# Side-chain edits at the interface of a minibinder with toxin YoeB

An aspartate stood out on the helix at the centre of the binding site, a negative charge beside a stretch of alanine, isoleucine and valine. The site belonged to toxin YoeB from Bacteria candidate phyla, and it also took in a neighbouring helix, a strand and the start of the chain. The binder was a helical miniprotein of 76 residues that faced this surface mainly with helices 2 and 4.

Target sequence: MIEIVYSRSFLKDAKHLPAATQTKLADVIVLLSIHPFDTRLHTKKLSGELTGYFSCRITRDWRVIFLFHDKDTIELLAVGHRKDMYR

Starting binder sequence: MSRREELAEELAREFYRLWEELKRRRSEETMIALVRVVFRLKQVDPERARRAAQEFMEELGPKYSAVAAYLHILFG

Folding the sequences together gives this model.
């Protein structure tokens, strides 16, 4: 299993998610630790200013931004609405 | 015992059953079930949910970092 760590910023953002989205975030975090490229996550490698980062979906409109420290560790960096994630 | 208290006890029993399963083997389904049970328990008995989550994090948190991360989001 991949180790999950998270930033203070991620924790703050996650606490302010709608309750339904927080529930689905649980599924996402568990799946990331097992299969980060599972098709249910819709994991995408980001480009431009976000090169080196990845995104995955909680729902159509809610995203998690993360990076790999190595093969065995993911850091969760941000979570939020897709309209706000690229500011 | 009220209906809410009965539900809380049922959810707590399920939480500890799932915890015992995770001691025996790792399973995506069991991990997801456990985090969902804790979320539901928080809705009906938040103090019991917090204690159950703290116990899990203390014993199995290092082994199940994804579950620990989510429980910290809920209660940290």
């Amino acid at each position: 299993m991949i180790e999950i760590v998270y930033s203070r910023s991620f924790l703050k953002d996650a606490k302010h998610l709608p309750a339904a989205t927080q529930t689905k975030l649980a599924d996402v975090i568990v799946l990331l630790s097992i299969h980060p490229f599972d098709t249910r996550l819709h994991t995408k490698k980001l480009s431009g200013e976000l090169t080196g980062y990845f995104s995955c979906r909680i729902t159509r409109d809610w995203r998690v931004i993360f990076l790999f420290h190595d093969k065995d560790t993911i850091e969760l960096l941000a979570v939020g609405h897709r309209k706000d994630m690229y500011r | 015992m009220s209906r809410r208290e009965e539900l809380a006890e049922e959810l707590a029993r399920e939480f500890y059953r799932l915890w015992e399963e995770l001691k025996r083997r790792r399973s995506e389904e069991t991990m997801i079930a456990l985090v969902r049970v804790v979320f539901r328990l928080k809705q009906v008995d938040p103090e019991r949910a917090r204690r159950a989550a703290q116990e899990f994090m203390e014993e199995l948190g290092p082994k199940y970092s994804a579950v620990a991360a989510y429980l910290h989001i809920l209660f940290g």

All structures and changes in binding were computed predictions, and none was measured in a laboratory. Each round edited the running best, initially the starting design, and was compared with it.

## Helix 2, helix 1 and the loop between them

In round 1, Glu28→Phe/Met31→Val in the binder produced looser predicted binding than the running best. Both positions lay in helix 2. Binder Glu28 had formed a salt bridge with target Arg40 and rested against target Leu31 and Ile34, while binder Met31 had reached target Met1 and Val30. The variant could not be placed on the target with confidence. Losing the charge pair and shortening a nonpolar side chain were both plausible causes, but the round did not separate them. Neither edit was kept.

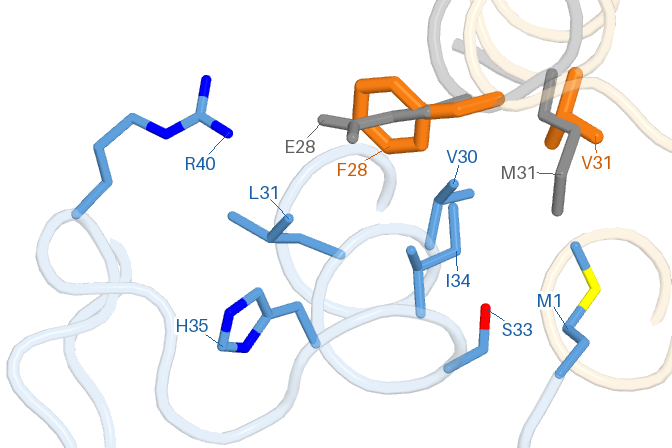
Binder Glu28→Phe/Met31→Val, with old side chains in gray, new ones in orange and target residues, including Met1, Val30, Leu31, Ile34 and Arg40, in blue. Throughout, dashed lines are the polar contacts of just the one model drawn; a bond that most other predictions lack is treated as absent in the text.

Round 2 introduced Trp19→Ser, and relative to the running best, predicted binding deteriorated. Binder Trp19, in helix 1, had made no consistent contact with the target, and the serine variant gave no reliable complex, so direct contacts did not explain the result. The large ring may have supported the binder's own fold. Tryptophan was retained.

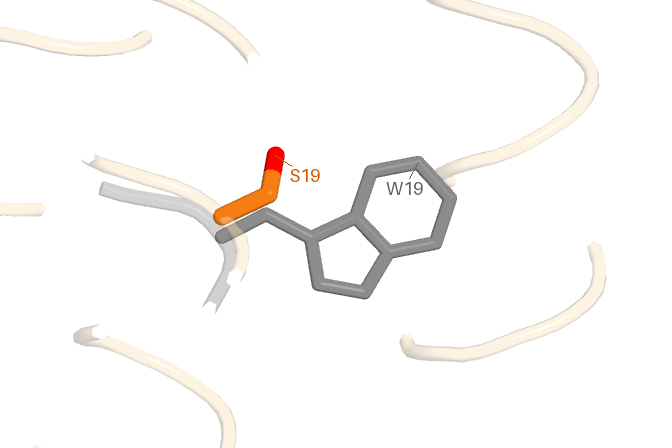
Binder Trp19→Ser, with no target residue near enough to be drawn.

Relative to the running best, Arg26→Thr in round 3 made the design a better predicted binder of YoeB. This binder loop position lay against target Met1 both before and after the edit, so the contacts offered no clear reason for the gain. A short, branched threonine may have held the loop more steadily than a long, flexible arginine. The edit was carried forward.

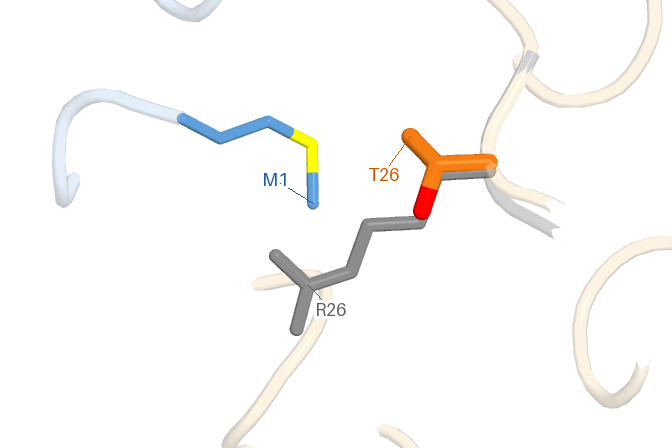
Binder Arg26→Thr beside target Met1.

## Helices 3 and 4

In round 4, Lys63→Arg in the binder produced about the same predicted binding as the running best. Lysine at this helix 3 position only grazed target Met1, and arginine did likewise. Exchanging one long, positive side chain for another at the rim of the interface apparently changed little, and lysine stayed.

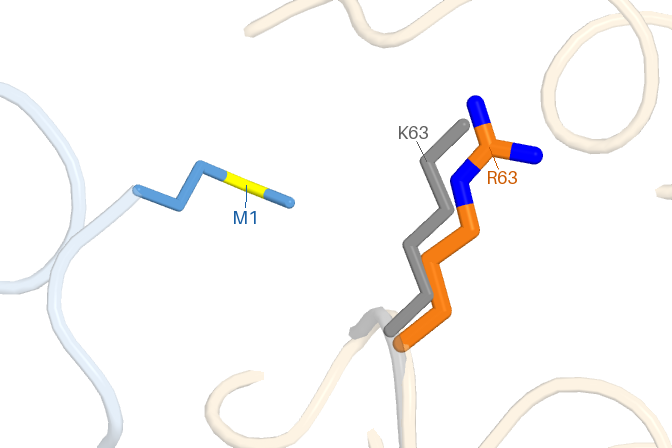
Binder Lys63→Arg beside target Met1.

With Ala66→Leu in round 5, predicted binding deteriorated sharply relative to the running best. Binder Ala66, in helix 4, had set its methyl group against target Ile29, whereas the leucine variant had no dependable bound arrangement. Leucine is also nonpolar, so size was the likelier problem: where helices approach closely, a larger side chain can hold them apart. The edit was discarded.

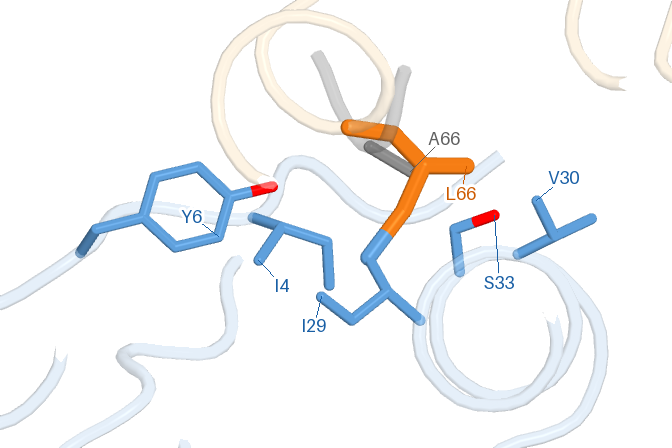
Binder Ala66→Leu with target Ile4, Tyr6, Ile29, Val30 and Ser33.

Compared with the running best, Ser65→Val in round 6 made the design a much poorer predicted binder. Binder Ser65, also in helix 4, had formed a hydrogen bond to the backbone of Ile4 in the target strand. With valine, the binder's placement became uncertain. Valine has no hydroxyl to make that bond, and its branched side chain may also have crowded the strand. Serine was retained.

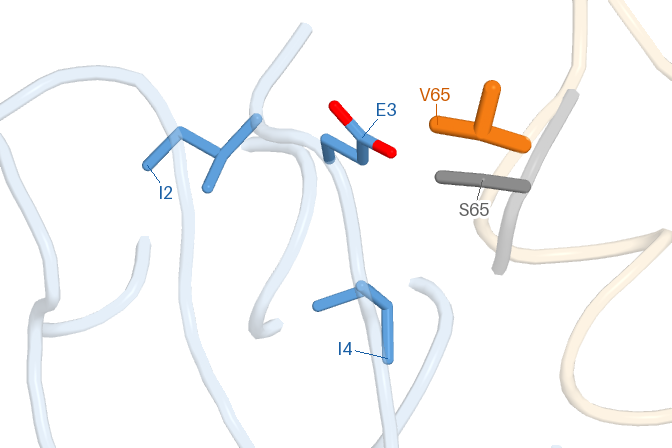
Binder Ser65→Val with target Ile2, Glu3 and Ile4.

In round 7, Ile73→Gln in the binder produced far looser predicted binding than the running best. Near the end of helix 4, binder Ile73 had nestled against target Leu11 and Ala14, and no convincing complex emerged after the edit. This nonpolar patch probably offered the glutamine amide little in return for shedding its water. Isoleucine stayed.

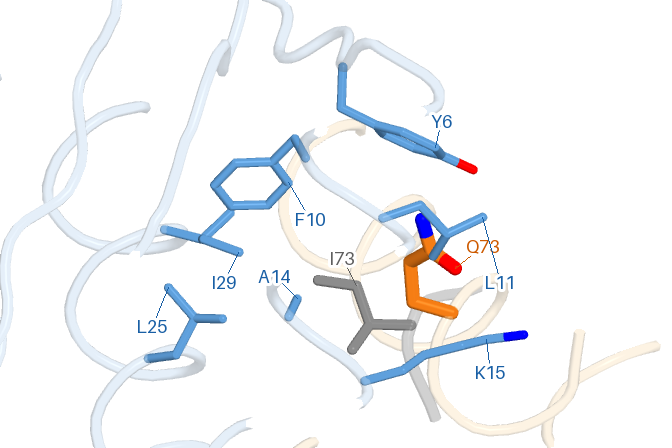
Binder Ile73→Gln, laid onto the earlier design's pose, with target residues including Phe10, Leu11, Ala14 and Leu25.

## The flanks and rim of the interface

Round 8 combined Ile32→Thr/His72→Lys, and relative to the running best, predicted binding improved. In helix 2, binder Ile32 had pressed against target Asp27 and Val30, which the smaller threonine only brushed. In helix 4, binder His72 had contacted target Tyr6 and formed a hydrogen bond with it. Lysine gave up that bond but lay along both Tyr6 and Leu11 of the target, and binder Ile73 gained a contact with target Gln22.

The benefit could have come from withdrawing a nonpolar group from the target's aspartate, from the reach of the lysine's hydrocarbon stem, or from both. Neither edit was tested alone, and both were carried forward.

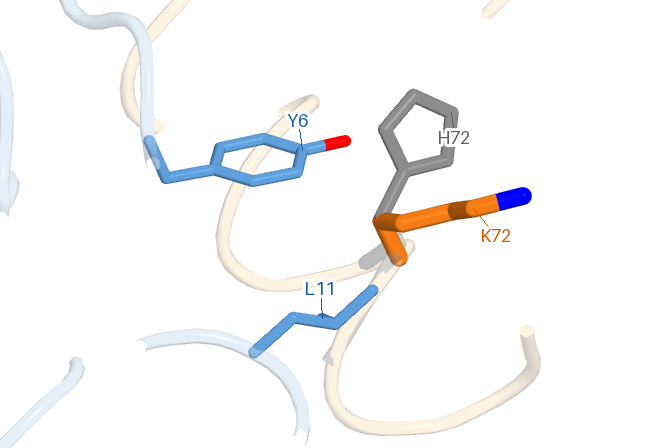
Binder His72→Lys with target Tyr6 and Leu11.

Relative to the new running best, Lys63→Leu in round 9 made the design a poorer predicted binder. Leucine, like lysine, hardly reached target Met1. Farther away, binder Tyr70 lost its hydrogen bond to the backbone of target Gln22, and binder Ile73 lost its contact with the same residue, suggesting a small shift of helix 4. Since arginine had been tolerated, this rim position seemed to prefer a charged or polar side chain, although its own contacts did not show why. The edit was dropped.

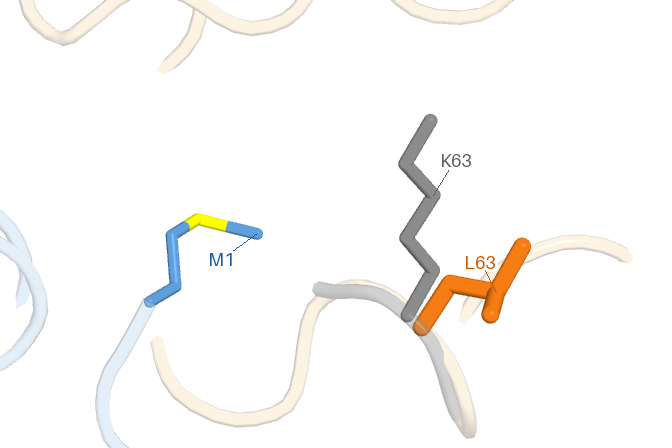
Binder Lys63→Leu beside target Met1.

## The paired faces of helices 2 and 4

In round 10, Ile73→Glu/Leu74→Gln in the binder produced much looser predicted binding than the running best. Binder Ile73 had been seated among target Leu11, Ala14, Lys15 and Gln22, while binder Leu74 had only skimmed target Gln22. The variant could not be positioned reliably. Even with target Lys15 nearby, glutamate probably suited the nonpolar patch poorly, as glutamine had in round 7, but the edit at position 74 could also have contributed. Both were discarded.

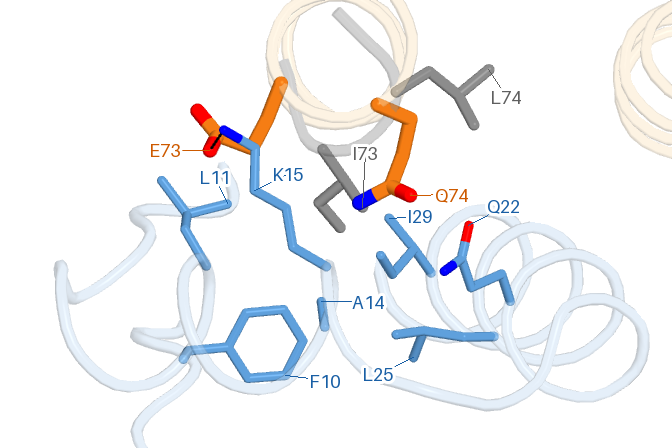
Binder Ile73→Glu/Leu74→Gln with target residues including Leu11, Ala14, Lys15 and Gln22.

For Arg36→Lys/Ser65→Val in round 11, predicted binding deteriorated greatly against the running best. Binder Arg36, in helix 2, had formed a salt bridge with target Asp27, and binder Ser65 had bonded to the backbone of target Ile4. No trustworthy complex was obtained afterwards. Valine at position 65 had caused a large loss by itself in round 6 and could account for this one, leaving the effect of the charge-preserving lysine unknown. Neither edit was kept.

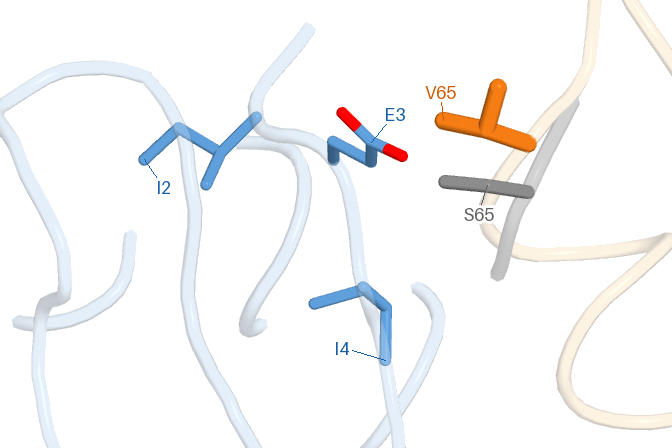
Binder Ser65→Val with target Ile2, Glu3 and Ile4.

Compared with the running best, Phe39→Leu/Ala66→Val in round 12 made the design a far poorer predicted binder. Binder Phe39, in helix 2, had lightly touched target Ala19, Gln22 and Thr23, and binder Ala66 had sat against target Ile29. How the variant would bind was unclear. Crowding at position 66 would agree with the earlier leucine result, although loss of the aromatic ring could not be excluded as a cause. The running best was unchanged.

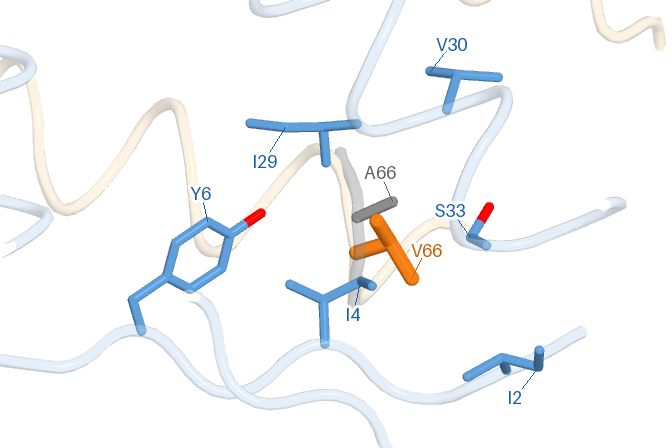
Binder Ala66→Val with target residues including Ile4, Ile29, Val30 and Ser33.

In round 13, Met31→Tyr in the binder produced far looser predicted binding than the running best. Binder Met31 had spanned target Met1 and Val30, but the tyrosine variant found no well-defined position on the target. A slender, flexible methionine can bend to fit between nonpolar neighbours, which a rigid ring with a polar tip may have been unable to do. Methionine was retained.

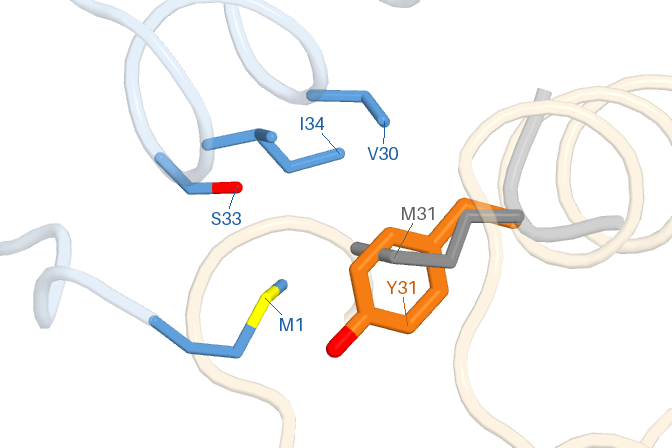
Binder Met31→Tyr with target Met1, Val30, Ser33 and Ile34.

Round 14 introduced Leu74→Asn, and predicted binding deteriorated sharply relative to the running best. Both side chains made only glancing contact with target Gln22. Elsewhere, binder Ala66 gained a contact with target Val30, while target Gln22 lost its backbone hydrogen bond from binder Tyr70 and its contact with binder Ile73. These shifts did not readily explain so large a loss. Asparagine favors helices much less than leucine does, so it may have unsettled the end of helix 4 or its packing within the binder. The edit was dropped.

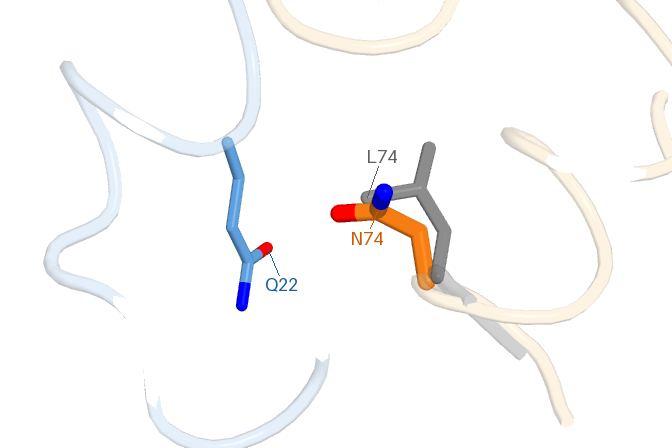
Binder Leu74→Asn beside target Gln22.

## Around Val30 on the target's central helix

Relative to the running best, Ala66→Trp in round 15 made the design a much poorer predicted binder. The close fit of binder Ala66 against target Ile29 gave way to an uncertain arrangement of the two chains. Every enlargement tried here had now accompanied a large loss, leucine and tryptophan alone and valine in a pair, which suggested room for little more than a methyl group. Alanine stayed.

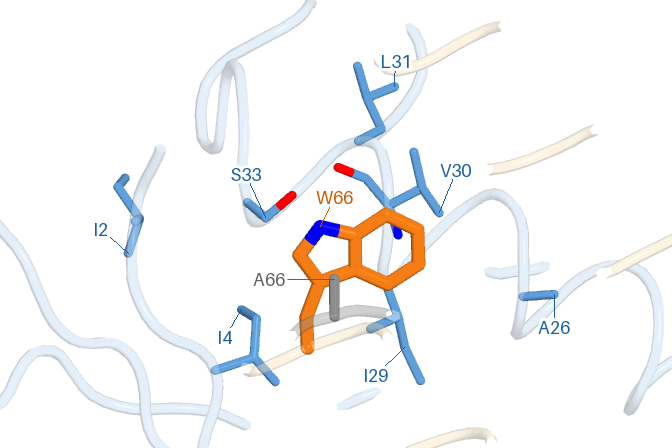
Binder Ala66→Trp, laid onto the earlier design's pose, with target residues including Ile4, Ala26, Ile29 and Val30.

In round 16, Thr32→Lys in the binder produced much tighter predicted binding than the running best. Where threonine had scarcely met target Asp27 and Val30, lysine lay against Asp27. Contacts also formed between binder Arg36 and target Thr23, binder Phe39 and target Ala19, and binder Ala66 and target Val30.

A long, positive side chain plausibly suited the acidic aspartate and let helix 2 settle closer, although the lysine formed no salt bridge in the model. The gain came despite the like charge of nearby target Arg40 and the loss of the hydrogen bond from binder Tyr70 to the backbone of target Gln22. That bond therefore seemed dispensable, and unlikely by itself to explain rounds 9 and 14. The edit was carried forward.

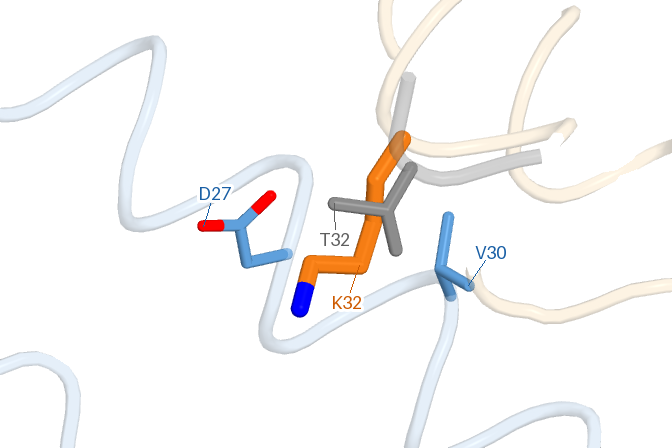
Binder Thr32→Lys with target Asp27 and Val30.

With Met31→Val in round 17, predicted binding deteriorated greatly relative to the running best. Binder Met31 had by then been touching target Ile34 as well as Met1 and Val30, and the valine variant yielded no reliable complex. Valine was probably too short to span this patch, and its branching is less suited to a helix. The round isolated one of the edits from round 1, though in a later design, and methionine was kept.

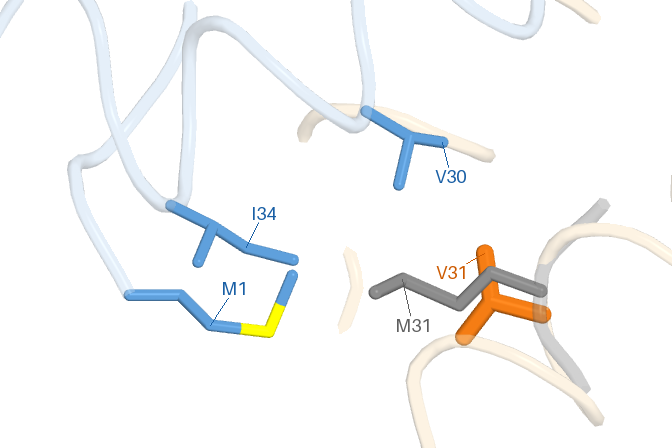
Binder Met31→Val with target Met1, Val30 and Ile34.

## The interface as a whole

The overall best was the design from round 16. It carried Arg26→Thr/Ile32→Lys/His72→Lys, with position 32 having passed through threonine. Its interface was modelled with confidence, and its predicted binding was far better than that of the starting design.

Final binder sequence: MSRREELAEELAREFYRLWEELKRRTSEETMKALVRVVFRLKQVDPERARRAAQEFMEELGPKYSAVAAYLKILFG

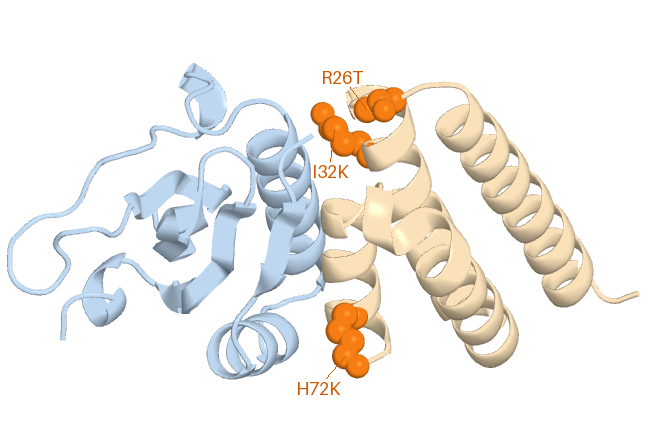
The whole final complex, with the target in pale blue, the binder in pale orange and side chains that differ from the start as orange spheres.

On binder helix 4, the predictions favored a close fit: serine at 65 to bond with the backbone of target Ile4, a small alanine at 66 against target Ile29 and Val30, and nonpolar isoleucine at 73 against target Leu11 and Ala14. Lysine at 72, along target Tyr6 and Leu11, was favored as part of a pair of edits.

On binder helix 2, they favored flexible methionine at 31 across target Met1, Val30 and Ile34, and lysine at 32 beside target Asp27, with threonine at 26 in the preceding loop. The salt bridges from binder Glu28 to target Arg40 and from binder Arg36 to target Asp27 persisted, although neither was tested in isolation.

The predictions argued against bulk at binder position 66, valine at 65, polar side chains at 73, and valine or tyrosine at 31. They also favored keeping binder Trp19, Leu74 and a positive residue at 63, even though these made little or no contact with the target.